# Fitting a minibinder to an RNA phosphodiesterase

Our starting design is a 63-residue minibinder that meets its target, the RNA 2',3'-cyclic phosphodiesterase of Paenibacillus albiflavus, with an N-terminal loop and two helices. All structures and binding effects here are inferred by computation rather than measured.

Target sequence: MIVNTSRLFIAVALPDSIIHEVEELASKSKAGLPFQKWTHPTDYHITLKFLGDTGDDQIPAIKEEVESAISEIASPFTLAIDELGTFGKPASPSILWLGVAGQLPELNRLQASIDEATAKVGFSLEERAYNPHITIARRYQGKSAWNADDLKPLYTTWKSNLELNWQVSDIVLYRSHPKERPMYEPILRWQL

Starting design: MEFFSFFFEELFEDLLEELMDFMEALRSGSSGNFGEIAEKLRSFAKLLRDFLDEYEYYYRRNV

The predicted pose of the binder on its target:
């Protein structure tokens, strides 16, 4: 018995009130937007670090290094949802996402600290520009080219009169279960 | 357009999900479900092509 592995990532979870509002947007969007897969509301998150295949025997070291890093910068901060975007081919995007606003300097500092902490465990440093986002759907399958104007009026109405901000006070280590819905299991939490 | 963190990992996880779904159909497969197996294989193959096309669009633009 050598080592069991898990597919892991570290993320900011959304509070229930924000999950509900995002779910409402997604539910209304499904009627008119042919995306093949819509993220389960329990699975909404903002990724801080992707770990991939990780030996379960590495989890204690990940816990310790991340706890040490955030204890130096541990201060809750406010995020908000702002922007609707896509990733992939413009005419047929692979990901539909909501953008993140608010105290972005604090979020970026947290992301960098987690990256460095996990590097001490042996994970590769992230050299790509960080673009925090919340994935809500994947795999556009419309017969016509994607046009954000098909969703923009709904998004604008949905966003108006809503308080879409929250305080981030913890981060979560998730284990992925690709065949389950919801797919992501919280296995550790750290307080900021 | 800049290279963005974690989007390709999401695409890769999606690809893995489709592969696992296909493999599960093969493992549980009996005579009579080859149509379902072929459909899952086609779905996986399409997703793999999309992944490679997007990789070239985003990863190789600065070469």
């Amino acid at each position: 018995m050598i080592v069991n592995t898990s597919r892991l990532f570290i993320a900011v979870a959304l509070p229930d009130s924000i999950i509900h509002e995002v779910e409402e947007l997604a539910s209304k969007s499904k009627a008119g937007l042919p995306f093949q897969k819509w993220t389960h509301p329990t699975d909404y998150h903002i990724t801080l670090k992707f770990l991939g295949d990780t030996g379960d025997d590495q989890i204690p070291a990940i816990k310790e290094e991340v706890e040490s890093a955030i204890s130096e910068i541990a201060s809750p901060f406010t995020l908000a949802i702002d922007e609707l975007g896509t990733f992939g081919k413009p005419a047929s995007p692979s990901i539909l996402w909501l953008g993140v606003a608010g105290q972005l300097p604090e979020l970026n500092r947290l992301q960098a600290s987690i990256d460095e902490a996990t590097a001490k465990v042996g994970f590769s440093l992230e050299e790509r520009a960080y673009n925090p986002h919340i994935t809500i759907a994947r795999r556009y399958q419309g017969k016509s080219a994607w046009n954000a104007d098909d969703l923009k009026p709904l998004y604008t109405t949905w966003k108006s009169n809503l308080e879409l901000n929250w305080q981030v006070s913890d981060i979560v280590l998730y284990r992925s279960h690709p065949k389950e819905r919801p797919m992501y299991e919280p296995i550790l939490r750290w307080q900021l | 357009m800049e290279f963005f963190s974690f989007f390709f990992e999401e695409l890769f996880e999606d690809l893995l999900e489709e592969l696992m779904d296909f493999m599960e159909a093969l493992r549980s497969g009996s005579s009579g479900n080859f149509g379902e197996i072929a459909e899952k294989l086609r779905s996986f193959a399409k997703l793999l092509r999309d992944f490679l096309d997007e990789y070239e669009y985003y990863y190789r633009r600065n070469v």

The binder's loop sets F6 against target T47, L48, K49, F50 and Y130. In its first helix, F7 and L11 lean on target F87 and I95, E10 hydrogen-bonds to target H133 and T135, and a run of acids pairs with target lysines and arginines. Its second helix lies by target G88, K89 and R139.

## Variant 1

Could you say whether F to D at position 6, D to W at 14 and M to W at 20 favour binding? No, they are predicted to be very unfavourable.

No reliable pose emerges, so we must reason from the old contacts. Position 6 puts a charge where a nonpolar ring nestled, 14 gives up the acid that paired with target K37 and R139, and 20 adds bulk beside target P178. Any could be responsible.

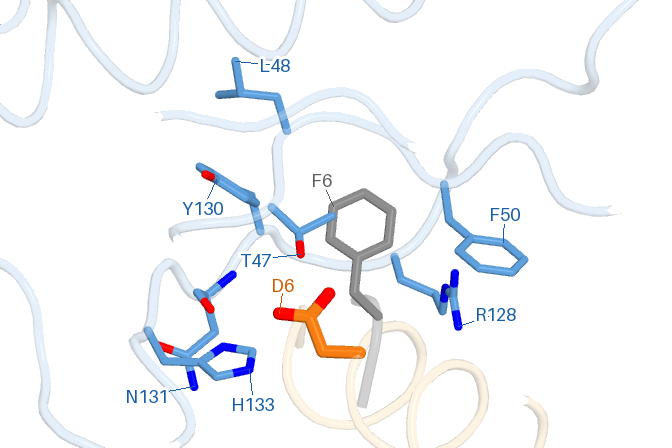
F to D at position 6, overlaid on the earlier pose near target T47, F50 and Y130, with the old side chain gray, the new orange and target residues blue. Dashes in these pictures mark polar contacts in a single prediction; some don't hold up in repeat predictions, and the text doesn't count them.

## Variant 2

Would you expect S to E at position 5, D to E at 14 and L to V at 16 to help engagement? No, they are expected to hinder it.

The binder shifts. Loop position 5 exchanges hydrogen bonds with target A129 and N131 for contact with R128, and binder F6 leaves target L48 and K49. Positions 14 and 16 still reach target arginines, so the disturbed loop is a plausible cause.

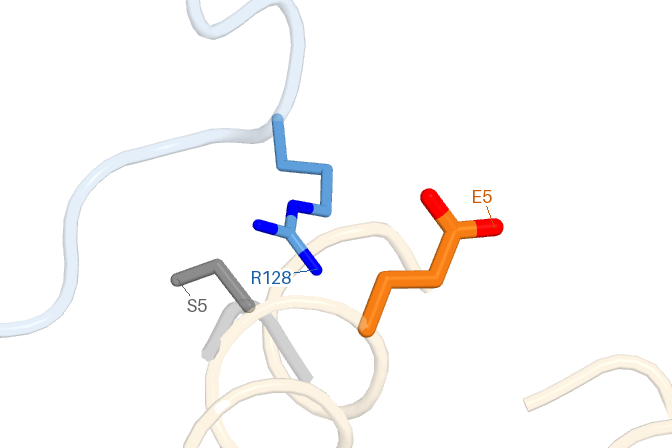
S to E at position 5 beside target R128, with the old binder overlaid on the new pose.

## Variant 3

Is a variant with E to D at position 13, E to Q at 24 and D to P at 53 worse at binding than the working design? Yes, it is predicted to be far worse.

The original acids formed salt bridges with target R7, K179 and K89, respectively. One is now shorter, the others lose their charge, and proline may distort the second helix. Without a trustworthy pose, these remain guesses.

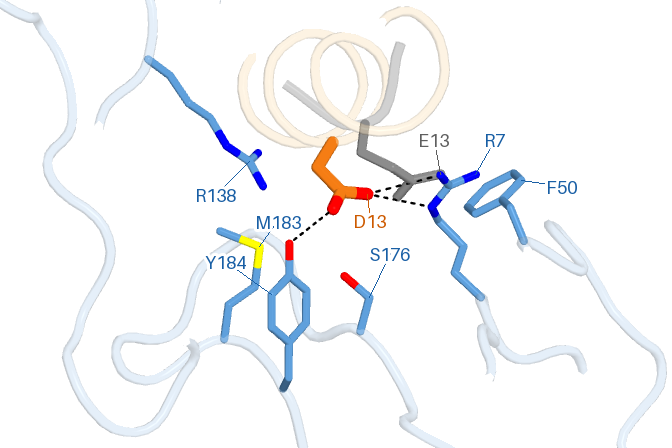
E to D at position 13, near target R7, F50 and S176.

## Variant 4

Do F to Y at position 7, L to A at 11, E to L at 18 and L to M at 47 make the binder stickier? No, it is modelled as less sticky.

Binder Y7 gains a hydrogen bond to target S94 but loses W97, N131 and H133. Alanine at 11 falls short of target F87 and I95, and leucine at 18 cannot form salt bridges, while 47 stays on target R139. Lost packing and charge pairing probably outweigh the gains.

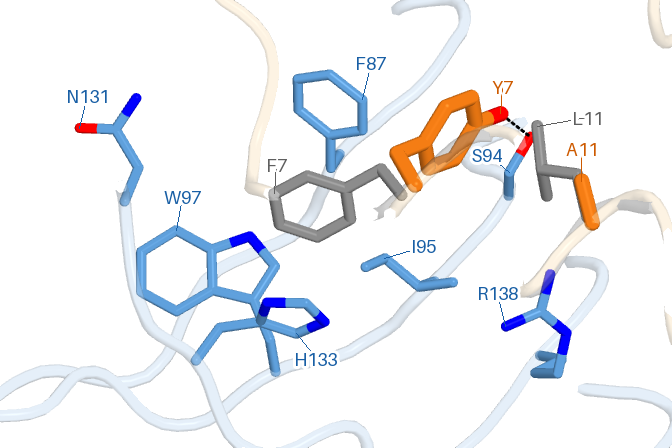
F to Y at position 7 and L to A at 11, among target F87, S94 and I95.

## Variant 5

Would you call L to V at position 11, E to A at 13 and E to M at 24 favourable? No, the prediction is strongly unfavourable.

This variant cannot be placed with confidence. Valine has less reach toward target F87 and I95 and suits a helix less well, while the other mutations remove the acids facing target R7 and K179. The first helix may lose its hold in several places.

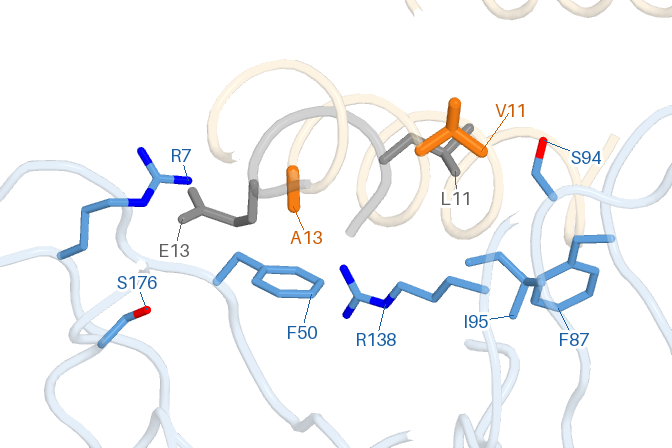
E to A at position 13 and L to V at 11, with target R7, F87 and I95.

## Variant 6

Should F to P at position 4, S to P at 5, E to N at 13 and E to D at 54 help the binder engage? Yes, they are predicted to help, and this becomes the working design.

Binder P4 retains target F87 and N131, while P5 rests against target E126, R128 and A129. Proline restricts the backbone and may preshape the loop, whose E2 and F3 now meet target G88.

Position 13 trades its salt bridge for hydrogen bonds to target R7 and S176, and position 54 gains salt bridges to target K89 and R139. Because the mutations arrive together, none earns the credit alone.

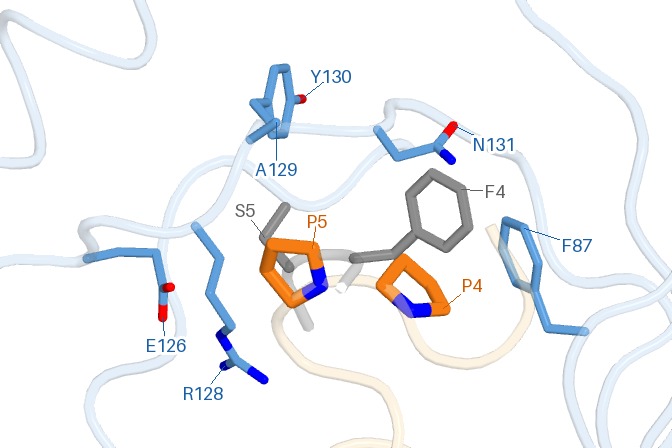
S to P at position 5 and F to P at 4, against target F87, E126, R128 and N131.

## Variant 7

With E to R at position 2, N to D at 13, D to N at 21 and D to E at 53, is binding worse than in the working design? Yes, computed binding is worse.

Positions 13 and 53 gain salt bridges to target R7 and K89. However, the loop lets go of target G88, and position 21 holds target K179 by a hydrogen bond in place of a salt bridge. The new charge pairs apparently cannot compensate.

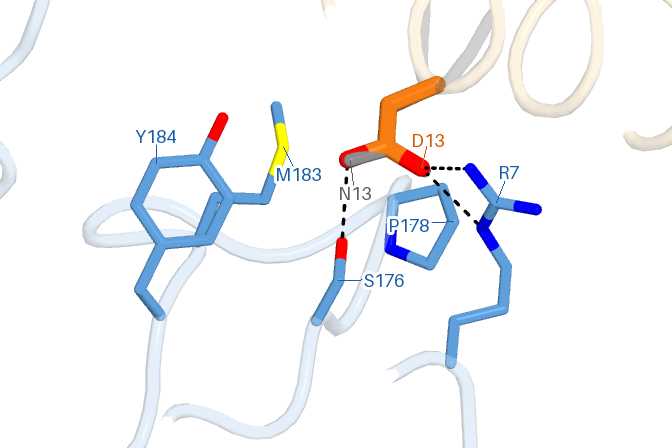
N to D at position 13, beside target R7, S176 and M183.

## Variant 8

Will E to N at position 10, E to D at 17 and K to H at 46 give a stickier binder? No, it is predicted to be much less sticky.

There is no dependable pose to inspect. Shorter side chains might miss target H133 and T135 from position 10, and target K37 and R181 from 17. Position 46 also risks its hydrogen bond to target Q141.

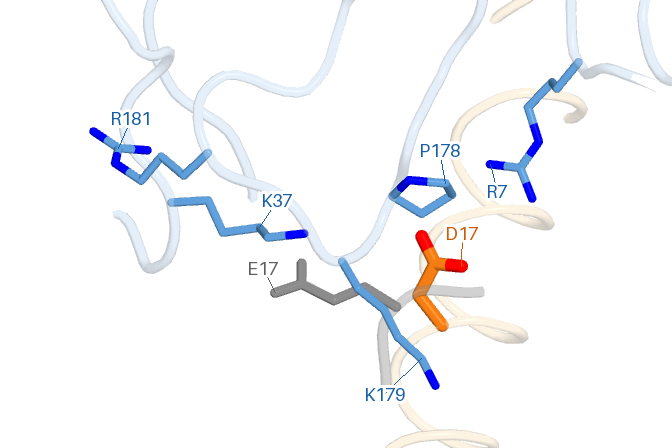
E to D at position 17, near target K37, P178 and R181.

## Variant 9

Can you tell whether E to S at position 2, E to T at 10 and M to E at 20 are favourable? They are computed to be highly unfavourable.

Binder T10 touches target R138 but loses the hydrogen bonds to H133 and T135, again suggesting that reach matters. The loop releases target G88, and binder E20 only grazes target K179 despite their opposite charges, whereas methionine lay against it and P178.

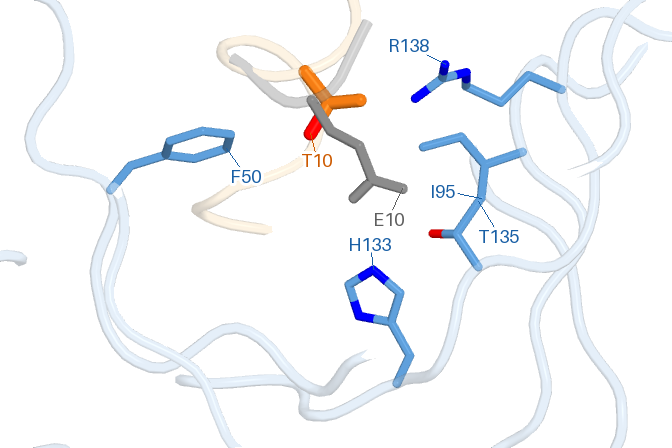
E to T at position 10, with target H133, T135 and R138.

## Variant 10

Would you expect better engagement from F to S at position 6, E to L at 9 and E to R at 18? No, modelled engagement suffers.

The pose moves, and positions 6 and 9 both leave target F50. Small, polar serine seems a poor substitute for the ring. Position 18 loses its salt bridge to target K37 and brings a positive charge near target R139, probably causing repulsion.

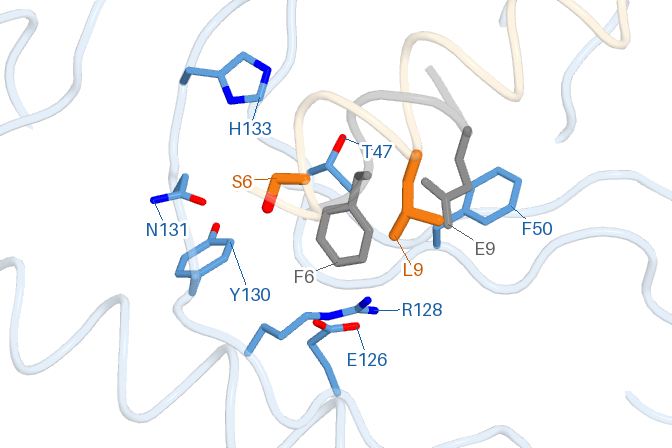
F to S at position 6 and E to L at 9, near target F50, E126 and Y130.

## Variant 11

Is the variant with F to M at position 6, F to L at 7, E to D at 10 and L to Y at 11 a worse binder? Yes, by a large predicted margin.

Binder M6 keeps target T47 but loses L48, K49 and F50, and binder L7 loses target G88 and S94. Position 11 gains a hydrogen bond to target S94, but 10 no longer bonds to target H133 and T135. Preserving hydrophobicity or charge seems insufficient when shape changes.

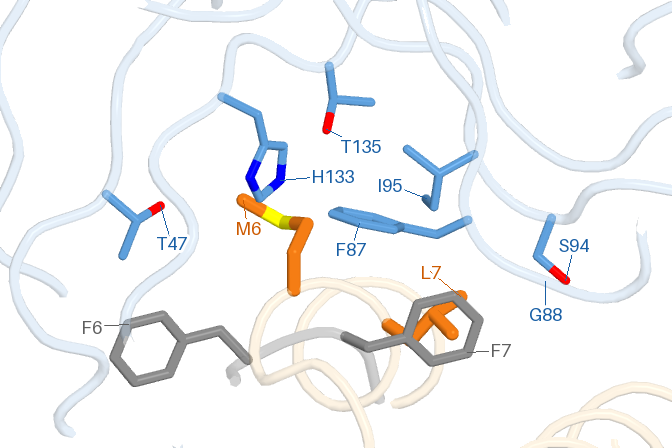
F to M at position 6 and F to L at 7, among target T47, F87 and I95.

## Variant 12

Do F to M at position 3, F to T at 6, F to L at 12 and E to K at 17 add stickiness? No, predicted stickiness falls sharply.

Position 6 retains only target F50, while 3 and 12 lose target G88 and R7, respectively. Reversing the charge at 17 removes its salt bridges and sets lysine near target K37. Both poorer packing and repulsion may contribute.

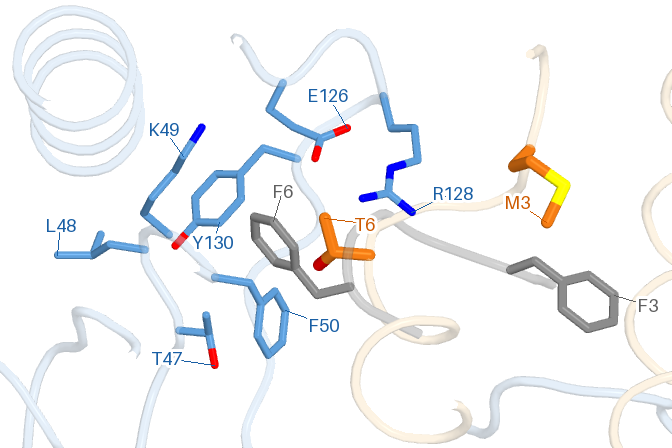
F to T at position 6 and F to M at 3, with target F50 and R128.

## Variant 13

Could you judge whether F to L at position 3, P to I at 4, L to R at 16 and Y to H at 57 favour binding? The prediction is unfavourable.

Binder R16 finds a salt bridge to target D53 but also sits beside the positive target R7. The binder shifts, positions 3 and 4 lose target G88 and F87, and 57 loses target K89. The new pairing probably cannot repay these costs.

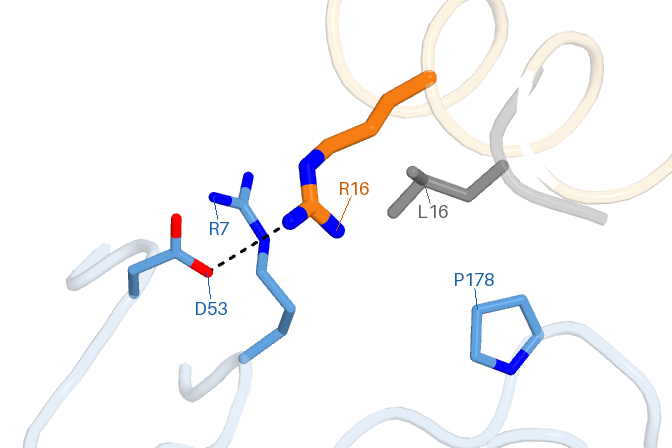
L to R at position 16, near target R7, D53 and P178.

## Variant 14

Might P to V at position 5, F to Y at 51 and Y to Q at 57 help engagement? No, they are expected to hinder it.

Valine keeps target E126 and R128, but the pose changes and the loop slips off target G88, consistent with proline shaping it. In the second helix, position 51 loses a marginal contact, and 57 merely brushes target K89 and P90, where its ring used to rest.

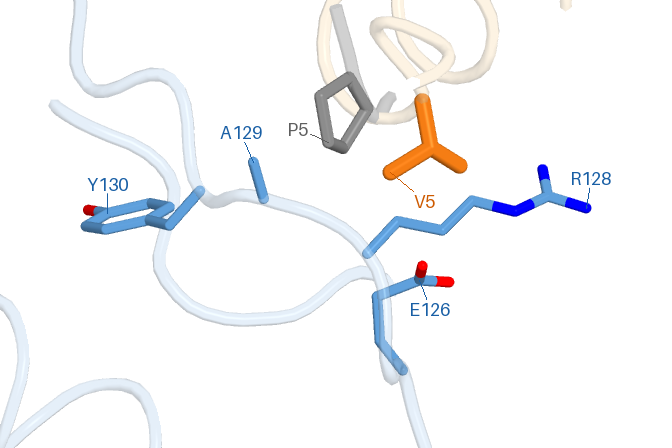
P to V at position 5, beside target E126, R128 and A129.

## Variant 15

Is a variant with M to Q at position 1, E to D at 9 and D to W at 50 worse than the working design? No, it is predicted to bind better, and all three mutations are kept.

Binder W50 stays on target R139, adds packing against Y140 and hydrogen-bonds to target S94, as suits a broad ring with a hydrogen-bond donor. Binder Q1 hydrogen-bonds to target N131, and position 9 keeps target F50. Tryptophan is a tempting explanation, but its effect is not isolated.

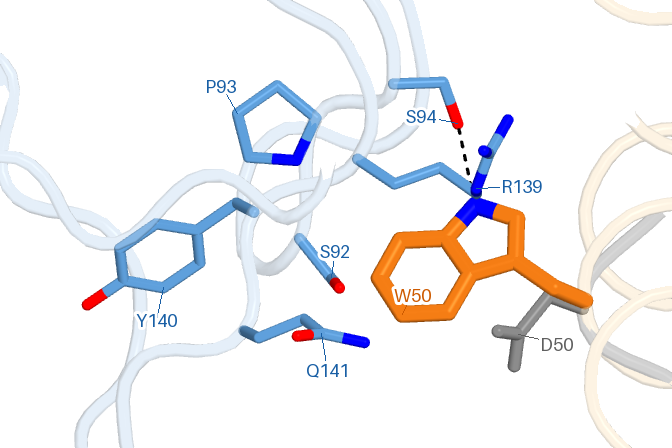
D to W at position 50, with target S94, R139 and Y140.

## What this target wants

The best design combines the mutations of variants 6 and 15. It has a confidently modelled interface and is predicted to bind far better than the start.

Final design: QEFPPFFFDELFNDLLEELMDFMEALRSGSSGNFGEIAEKLRSFAKLLRWFLDDYEYYYRRNV

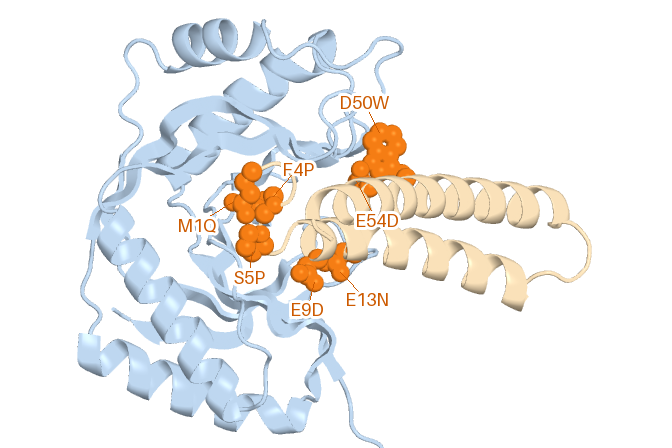
The final complex, with the target pale blue, the binder pale orange and side chains that differ from the start as orange spheres.

Every variant carries several mutations, so preferences at single positions are inferences. The predictions favour phenylalanine at binder positions 6 and 7, against target F50 and F87, leucine at 11, and a glutamate at 10 long enough to reach target H133 and T135. They favour acids at 14, 17, 21, 24 and 54, facing the target's lysines and arginines, with asparagine at 13 and nonpolar side chains at 16 and 20. Prolines at 4 and 5 suit the loop, while tryptophan at 50 and tyrosine at 57 extend the second helix's contact.

They discourage removing the ring at 6, shortening position 10, pulling the loop from target G88, and placing positive charges at 16, 17 or 18.